Antibody Fv design against a Solirubrobacterales helix-turn-helix transcriptional regulator

This site posed a problem of mixed chemistry. On two helices and the loop between them, charged side chains that favor water lay among aromatic and sulfur-containing ones that favor burial, and a binder had to accommodate both. The target was a helix-turn-helix transcriptional regulator from Solirubrobacterales, possibly a single domain of the protein. All structures and binding effects described here were predicted by computation, not measured in a laboratory.

Target sequence: MDAKFQLAANLRRLRKERCWSQEMLAHFAGLHPTEVSRLERGLREPRLRTVMQVAAALKVPVQELIAPPEVVPEPEPVG

Starting Fv: VH: EVQLVESGGGLVQPGGSLRLSCAASGFTLSSNAMTWVRQAPGKGLEWVSVILTSGSTNYADSVKGRFTISRHNSKNTLFLQMNSLRAEDTAVYYCARLGSGAGLDVWGQGTTVTVSS VL: DIQMTQSPSSLSASVGDRVTITCRASQSIFKNLNWYQQKPGKAPKLLIFAAKTLQTGAPSRFSGSGSGTDFTLTISSLQPEDFATYYCQQVNPFMEITFGQGTKLEIK

Modelled complex:
């Protein structure tokens, strides 16, 4: 239901599978690192432009960012 | 102990095929992005291929269409299928794991592929 | 494609010397640069990631600096075990990985 939480989960997954830091994703997307941090915590409703910028950086369609998250087999959970 | 062990190298004629294996222990291979990197005798490091946790892959232009990276999750093993081999493919082949900063933080010992008539 | 150029290609130095090796990217890569050490007959080892973060287990005499296009690896006081070949490495958004051509550090 809430797109900002789906985006947050998908951003973390896609970034981590590439072994990118939040700073790396920010650099590739043309965003400030604090903006990436806020997106991944679900703190604000994203603008469409911001979603398009992160999709372009990750080389994925926007649909993958806003879809319900799949089960993520992460080796190390966030502490 | 985190460890990678390559095998399957050998001598092969031009145009032949070879499959390299990389057995992982101490971590779940499918939960990490994995790479192949090669080094020709007396030369520098050359990236060959990557597979992400999603299964998405990419290849260096020099091997695209000839090499296929894959993994077998239940065997915790990474593979490189090499077809249409050429003399310039002669190298030590390393598998490696991507870690922080997309740095290759775990490497195998390498396996040698020699392509010669 | 991003090209990585290391300088010098080789150098000779004495134990105790301060050594610097540089890496230049053909376009900005921010801090997305990693350094490796490789001894003959061995696999490379990751020394530094994200331009300046020392990898666990790497000696503290190694340090990295730089951002954008120009990066430096410094060995503050060269030890006998530091004679090796050093590589820089970057990754682009397509997950294509590029290494520099290497810098061979030899005993003087």
């Amino acid at each position: 239901m809430d797109a900002k939480f789906q985006l947050a989960a998908n951003l973390r997954r896609l970034r981590k599978e590439r072994c990118w830091s939040q700073e790396m994703l920010a650099h590739f997307a043309g965003l400030h690192p604090t903006e990436v941090s806020r997106l991944e915590r679900g703190l604000r409703e994203p603008r469409l432009r911001t979603v398009m910028q992160v999709a372009a950086a990750l080389k994925v369609p926007v649909q993958e960012l806003i879809a319900p998250p799949e089960v993520v087999p992460e080796p190390e959970p966030v502490g | 102990e985190v460890q990678l062990v390559e095998s399957g190298g050998g001598l092969v004629q031009p145009g032949g095929s070879l499959r390299l294996s990389c057995a992982a222990s101490g971590f779940t291979l499918s939960s990490n992005a994995m790479t192949w990197v090669r080094q020709a005798p007396g030369k520098g490091l050359e990236w060959v291929s990557v597979i992400l946790t999603s299964g998405s892959t990419n290849y260096a232009d020099s091997v695209k269409g000839r090499f296929t990276i894959s993994r077998h999750n239940s065997k915790n093993t990474l593979f490189l299928q090499m077809n249409s081999l050429r003399a310039e493919d002669t190298a030590v082949y390393y598998c490696a794991r991507l870690g922080s900063g997309a740095g290759l933080d775990v490497w195998g010992q390498g396996t040698t592929v020699t392509v010669s008539s | 494609d991003i090209q990585m150029t290391q300088s010098p290609s080789s150098l000779s130095a004495s134990v105790g010397d301060r050594v610097t090796i540089t890496c230049r990217a053909s376009q900005s890569i921010f801090k997305n640069l990693n350094w490796y050490q490789q001894k003959p007959g061995k696999a490379p080892k990751l020394l530094i990631f994200a331009a300046k973060t020392l990898q666990t287990g790497a000696p503290s005499r190694f340090s990295g600096s730089g951002s954008g296009t120009d990066f430096t690896l410094t060995i503050s006081s060269l030890q006998p075990e530091d004679f090796a070949t050093y590589y820089c490495q970057q990754v682009n958004p397509f997950m294509e990985i590029t290494f520099g051509q290497g810098t061979k550090l030899e005993i003087k």

HC and LC mark the binder's heavy and light chains, each numbered sequentially rather than by an antibody scheme. Residues without a chain label belong to the target. Each variant was built on, and compared with, the best design so far, called the working design.

1. HC Gly99Ser, in CDR-H3, was predicted to be beneficial. Glycine and serine both only grazed Cys19 in the target's loop, so contacts did not explain the gain. Serine may have helped by restricting the flexibility of CDR-H3. The edit entered the working design.

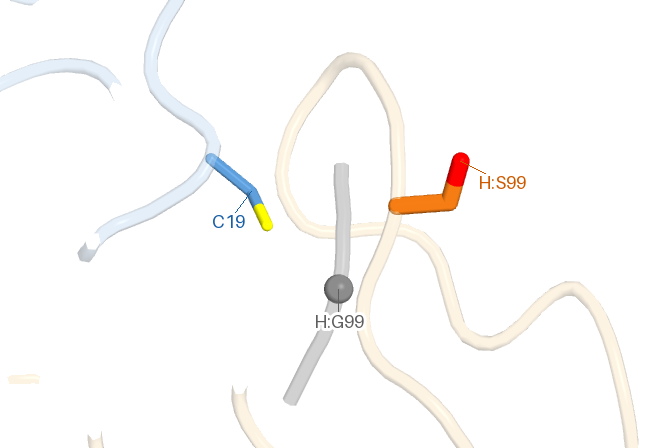
HC Gly99Ser beside Cys19, with the old side chain in gray, the new one in orange and target residues in blue. The close-ups each come from a single predicted structure, whose polar contacts are dashed; the text counts only contacts that most of the models share.

2. With HC Ala33Lys, in CDR-H1, the modelled interface deteriorated. Alanine had only brushed Glu17, whereas lysine lay against Glu17 and Cys19 and hydrogen-bonded to the Lys16 backbone. The pose shifted, bringing HC Ala102 against Cys19 and LC Phe30 against Met24 and Phe28. However, HC Ala102 lost its backbone hydrogen bond with Cys19, HC Leu52 left Arg18, and LC Pro93 left Phe28. Making room for lysine apparently cost more than it returned, and alanine stayed.

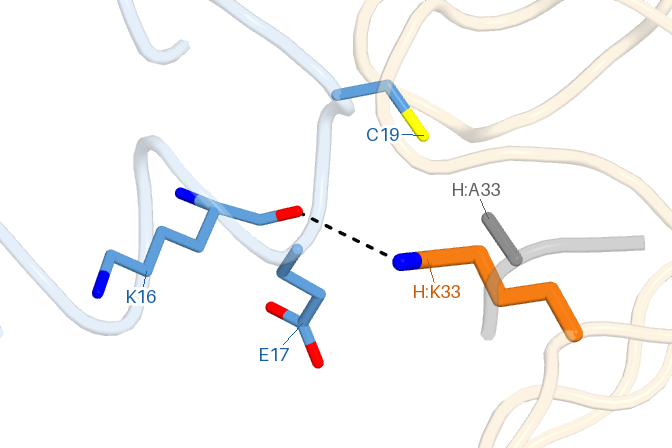
HC Ala33Lys with Lys16, Glu17 and Cys19.

3. HC Leu52Ile, in CDR-H2, was computed to be highly unfavorable. Leucine had rested against the helical residues Glu17 and Arg18, but the isoleucine variant could not be placed reliably on the target. Branching closer to the backbone may have spoiled the fit, although no dependable structure was available to show this. Leucine was retained.

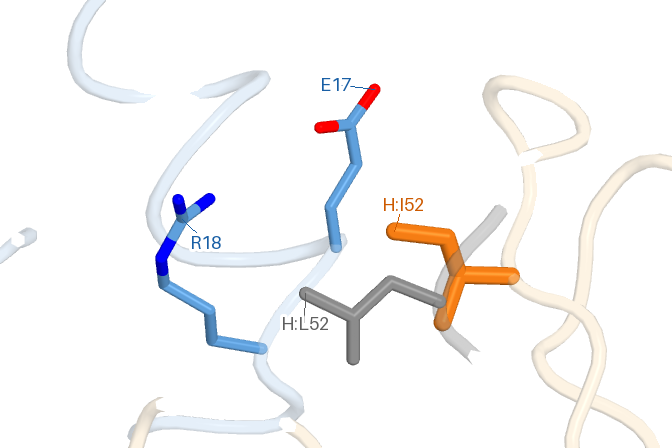
HC Leu52Ile with Glu17 and Arg18.

4. Predicted affinity was higher with HC Gly103Lys, in CDR-H3. Neither residue made lasting contact with the target, but the pose shifted and neighboring HC Ala102 settled against Met24. The benefit was probably indirect, perhaps through the conformation of the loop. Lysine was carried forward.

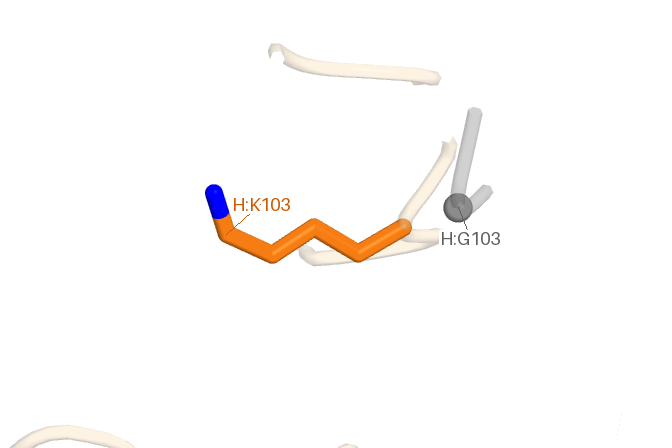
HC Gly103Lys, with no target residue close enough to be drawn.

5. HC Ser54Lys, in CDR-H2, was predicted to be neutral. Serine by now only skimmed Glu17, and lysine leaned on it more fully. Despite their opposite charges, no salt bridge appeared, which may explain why the added contact brought nothing. The working design kept serine.

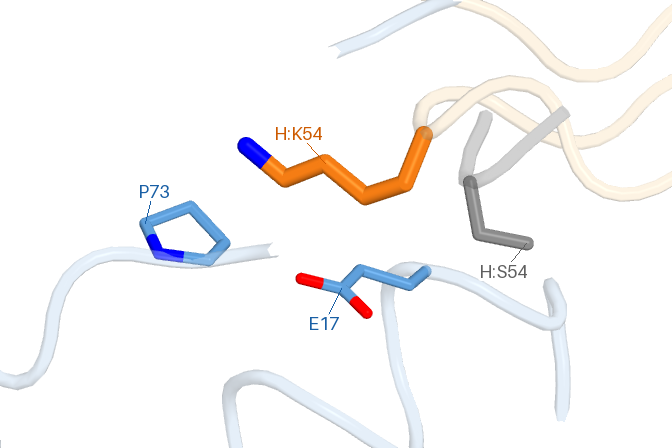
HC Ser54Lys with Glu17 and Pro73.

6. The LC Asn32Gly variant, altered in CDR-L1, was predicted to bind much more weakly. Asparagine had covered the helical Met24, while glycine held no steady contact, and LC Met95 also came away from Trp20. Removing the side chain probably left nonpolar surface uncovered and loosened the nearby packing. The edit was discarded.

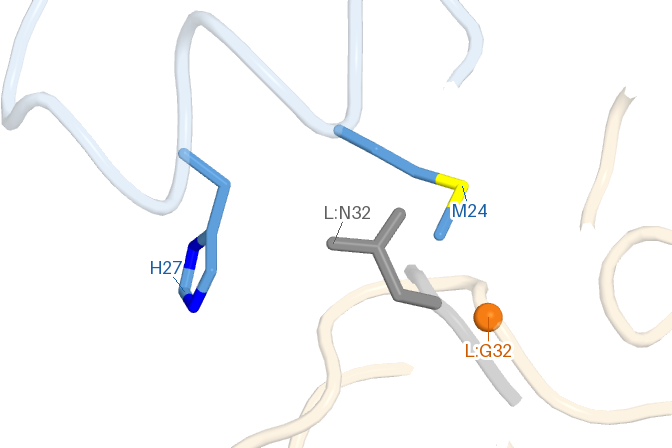
LC Asn32Gly with Met24 and His27.

7. LC Phe94Asn and LC Ile97Leu were made together in CDR-L3, and the modelled interface improved. Asparagine lay against Lys59, in a target loop, as phenylalanine had. Neither residue at LC position 97 engaged the target steadily. A polar amide may have suited the lysine's surroundings, or leucine may have supported the loop, but the two effects could not be separated. Both edits were kept.

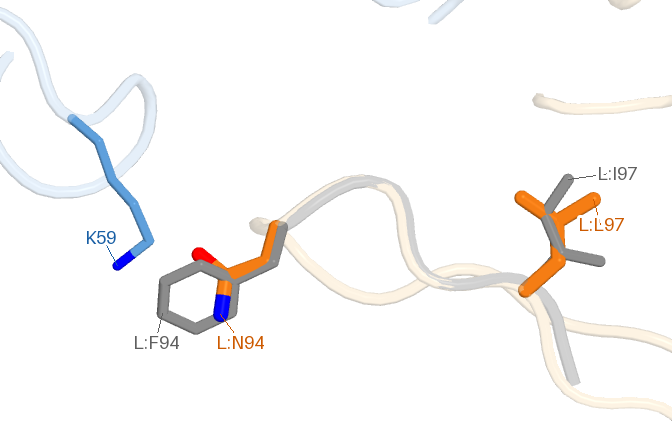
LC Phe94Asn and LC Ile97Leu with Lys59.

8. LC Ile29Val, in CDR-L1, left predicted affinity essentially unchanged. Both branched side chains made only marginal contact with the helical His27, so the extra carbon of isoleucine seemed to matter little to the interface. The edit was not adopted.

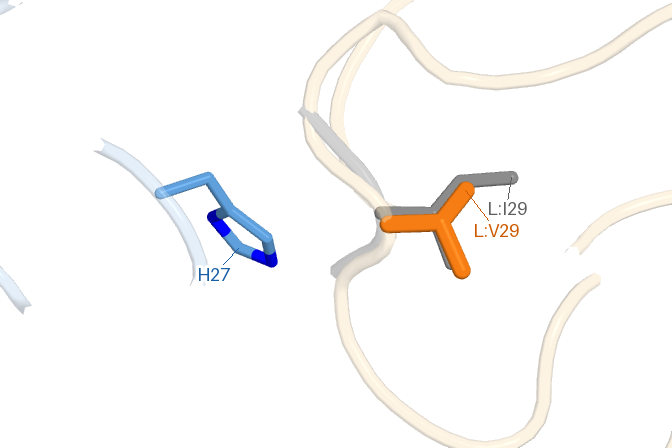
LC Ile29Val with His27.

9. Predicted affinity was lower with LC Met95Leu, in CDR-L3. Both residues nestled against Arg18 and Trp20, so a change of partners was not the cause. Methionine's flexible, unbranched chain and polarizable sulfur may have fitted the arginine and the indole ring better. Methionine remained.

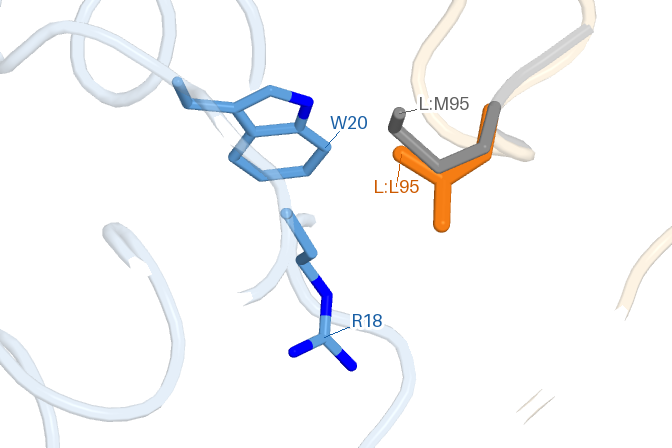
LC Met95Leu with Arg18 and Trp20.

10. LC Pro93Tyr, also in CDR-L3, was predicted to be strongly deleterious. Proline had sat against the rings of Trp20 and Phe28. Tyrosine kept those contacts and reached Lys59, while LC Asn94 exchanged its packing on Lys59 for a hydrogen bond. The added contacts did not account for the decline, which may have reflected crowding or the loss of proline's backbone constraint. Proline was retained.

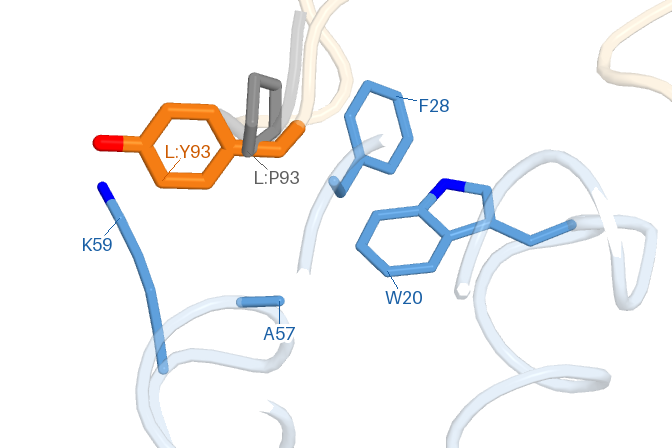
LC Pro93Tyr with Trp20, Phe28, Ala57 and Lys59.

11. The computed effect of LC Ser28Thr, in CDR-L1, was negligible. Both residues lay at the fringe of His27, where the added methyl group apparently found little to bury. Serine stayed in the working design.

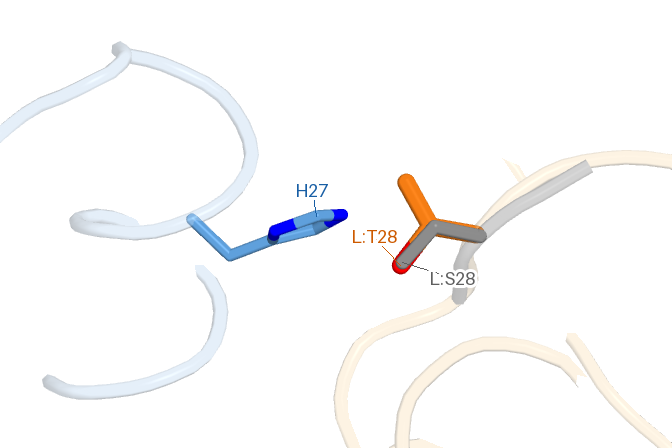
LC Ser28Thr with His27, shown with the old binder laid onto the new pose.

12. With HC Leu98Glu, in CDR-H3, the modelled interface deteriorated sharply. Glutamate lay against Cys19 as leucine had, and HC Ala102 lost contact with Met24. The likely cost was a carboxylate shielded from water beside a largely nonpolar cysteine. The edit was dropped.

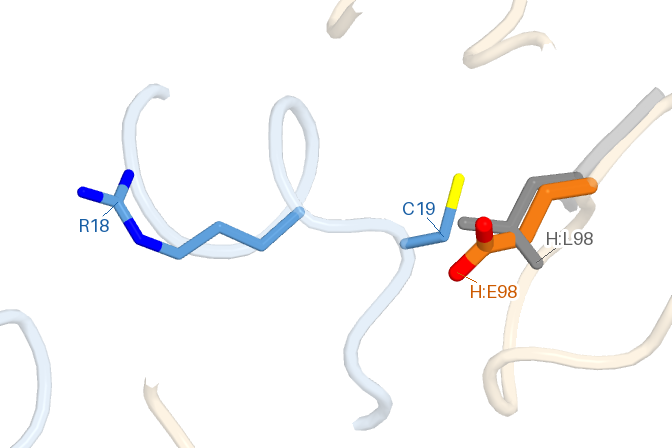
HC Leu98Glu with Arg18 and Cys19.

13. HC Ala102Arg, in CDR-H3, gave a much lower predicted affinity. Arginine preserved alanine's backbone hydrogen bond with Cys19 and its contact with Met24. It also hydrogen-bonded to the Arg18 backbone and pressed on Cys19 and Trp20. Elsewhere, HC Leu52 lost Arg18, LC Asn94 lost Lys59, and LC Met95 lost Trp20. The large, charged side chain seemed to displace packing by both chains, and alanine was kept.

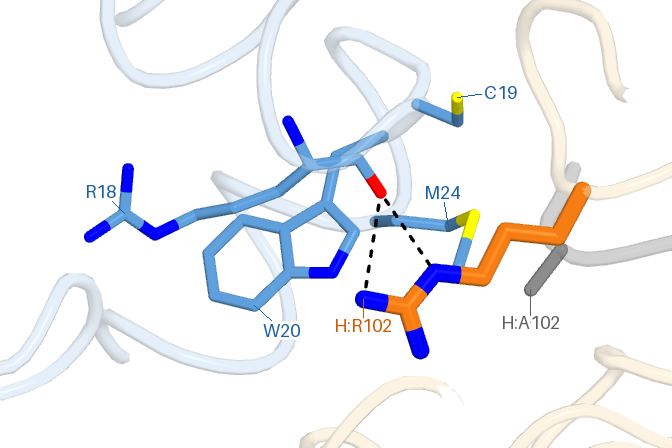
HC Ala102Arg with Arg18, Cys19, Trp20 and Met24.

14. HC Leu98Met, in CDR-H3, was computed to be neutral. Methionine took over leucine's contact with Cys19, and HC Ala102 again came off Met24. Since that loss was tolerated here, the earlier penalty for glutamate more plausibly came from its charge. Leucine remained in place.

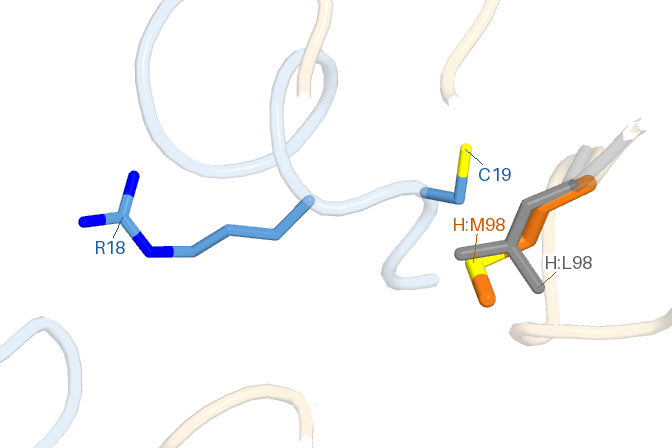
HC Leu98Met with Arg18 and Cys19.

15. The HC Ser100Glu variant, altered in CDR-H3, was predicted to bind more tightly. Serine had only glanced off Cys19, Trp20 and Ser21, whereas glutamate settled against Ser21, although HC Ala102 lost Met24. Ser21 lay just before a helix, where the helix dipole could plausibly favor a negative charge. Glutamate joined the working design.

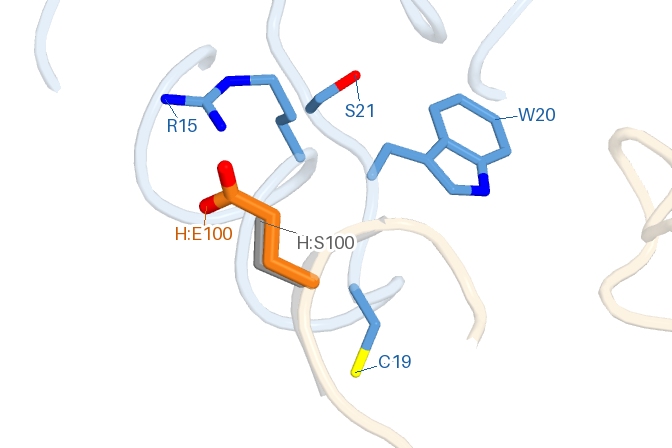
HC Ser100Glu with Arg15, Cys19, Trp20 and Ser21.

The best design overall combined HC Gly99Ser, HC Ser100Glu, HC Gly103Lys, LC Phe94Asn and LC Ile97Leu. It was predicted to bind far more tightly than the starting Fv, and its interface was modelled with confidence.

Final Fv: VH: EVQLVESGGGLVQPGGSLRLSCAASGFTLSSNAMTWVRQAPGKGLEWVSVILTSGSTNYADSVKGRFTISRHNSKNTLFLQMNSLRAEDTAVYYCARLSEGAKLDVWGQGTTVTVSS VL: DIQMTQSPSSLSASVGDRVTITCRASQSIFKNLNWYQQKPGKAPKLLIFAAKTLQTGAPSRFSGSGSGTDFTLTISSLQPEDFATYYCQQVNPNMELTFGQGTKLEIK

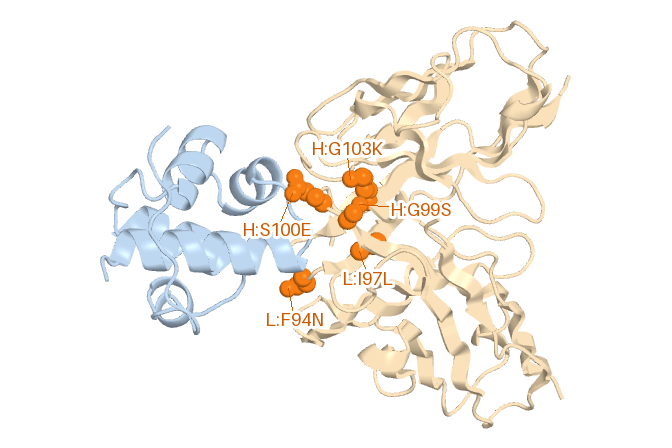
The whole final complex, with the target in pale blue, the binder in pale orange and the side chains that differ from the start as orange spheres.

The predictions favored a binder that held the Cys19 loop through backbone hydrogen bonds from HC Gly101 and HC Ala102, with a nonpolar leucine or methionine at HC position 98 and glutamate at HC position 100 against Ser21. Around it, they favored closely fitting side chains: HC Leu52 on Arg18, LC Met95 on Arg18 and Trp20, LC Pro93 on Trp20 and Phe28, and LC Asn32 on Met24. The final model also placed LC Asn94 on Lys59, LC Phe30 on Glu23 and His27, and LC Lys31 in a salt bridge with Glu23, while LC Ser28 made a backbone hydrogen bond to His27. The individual worth of these contacts was not tested.

Replacing the glycines at HC positions 99 and 103 was computed to help despite little direct contact. The predictions argued against bulky replacements at HC positions 33 and 102 or LC position 93, even when they added contacts. They also disfavored a negative charge at HC position 98, removal of the LC Asn32 side chain, and altered branching at HC position 52 or LC position 95.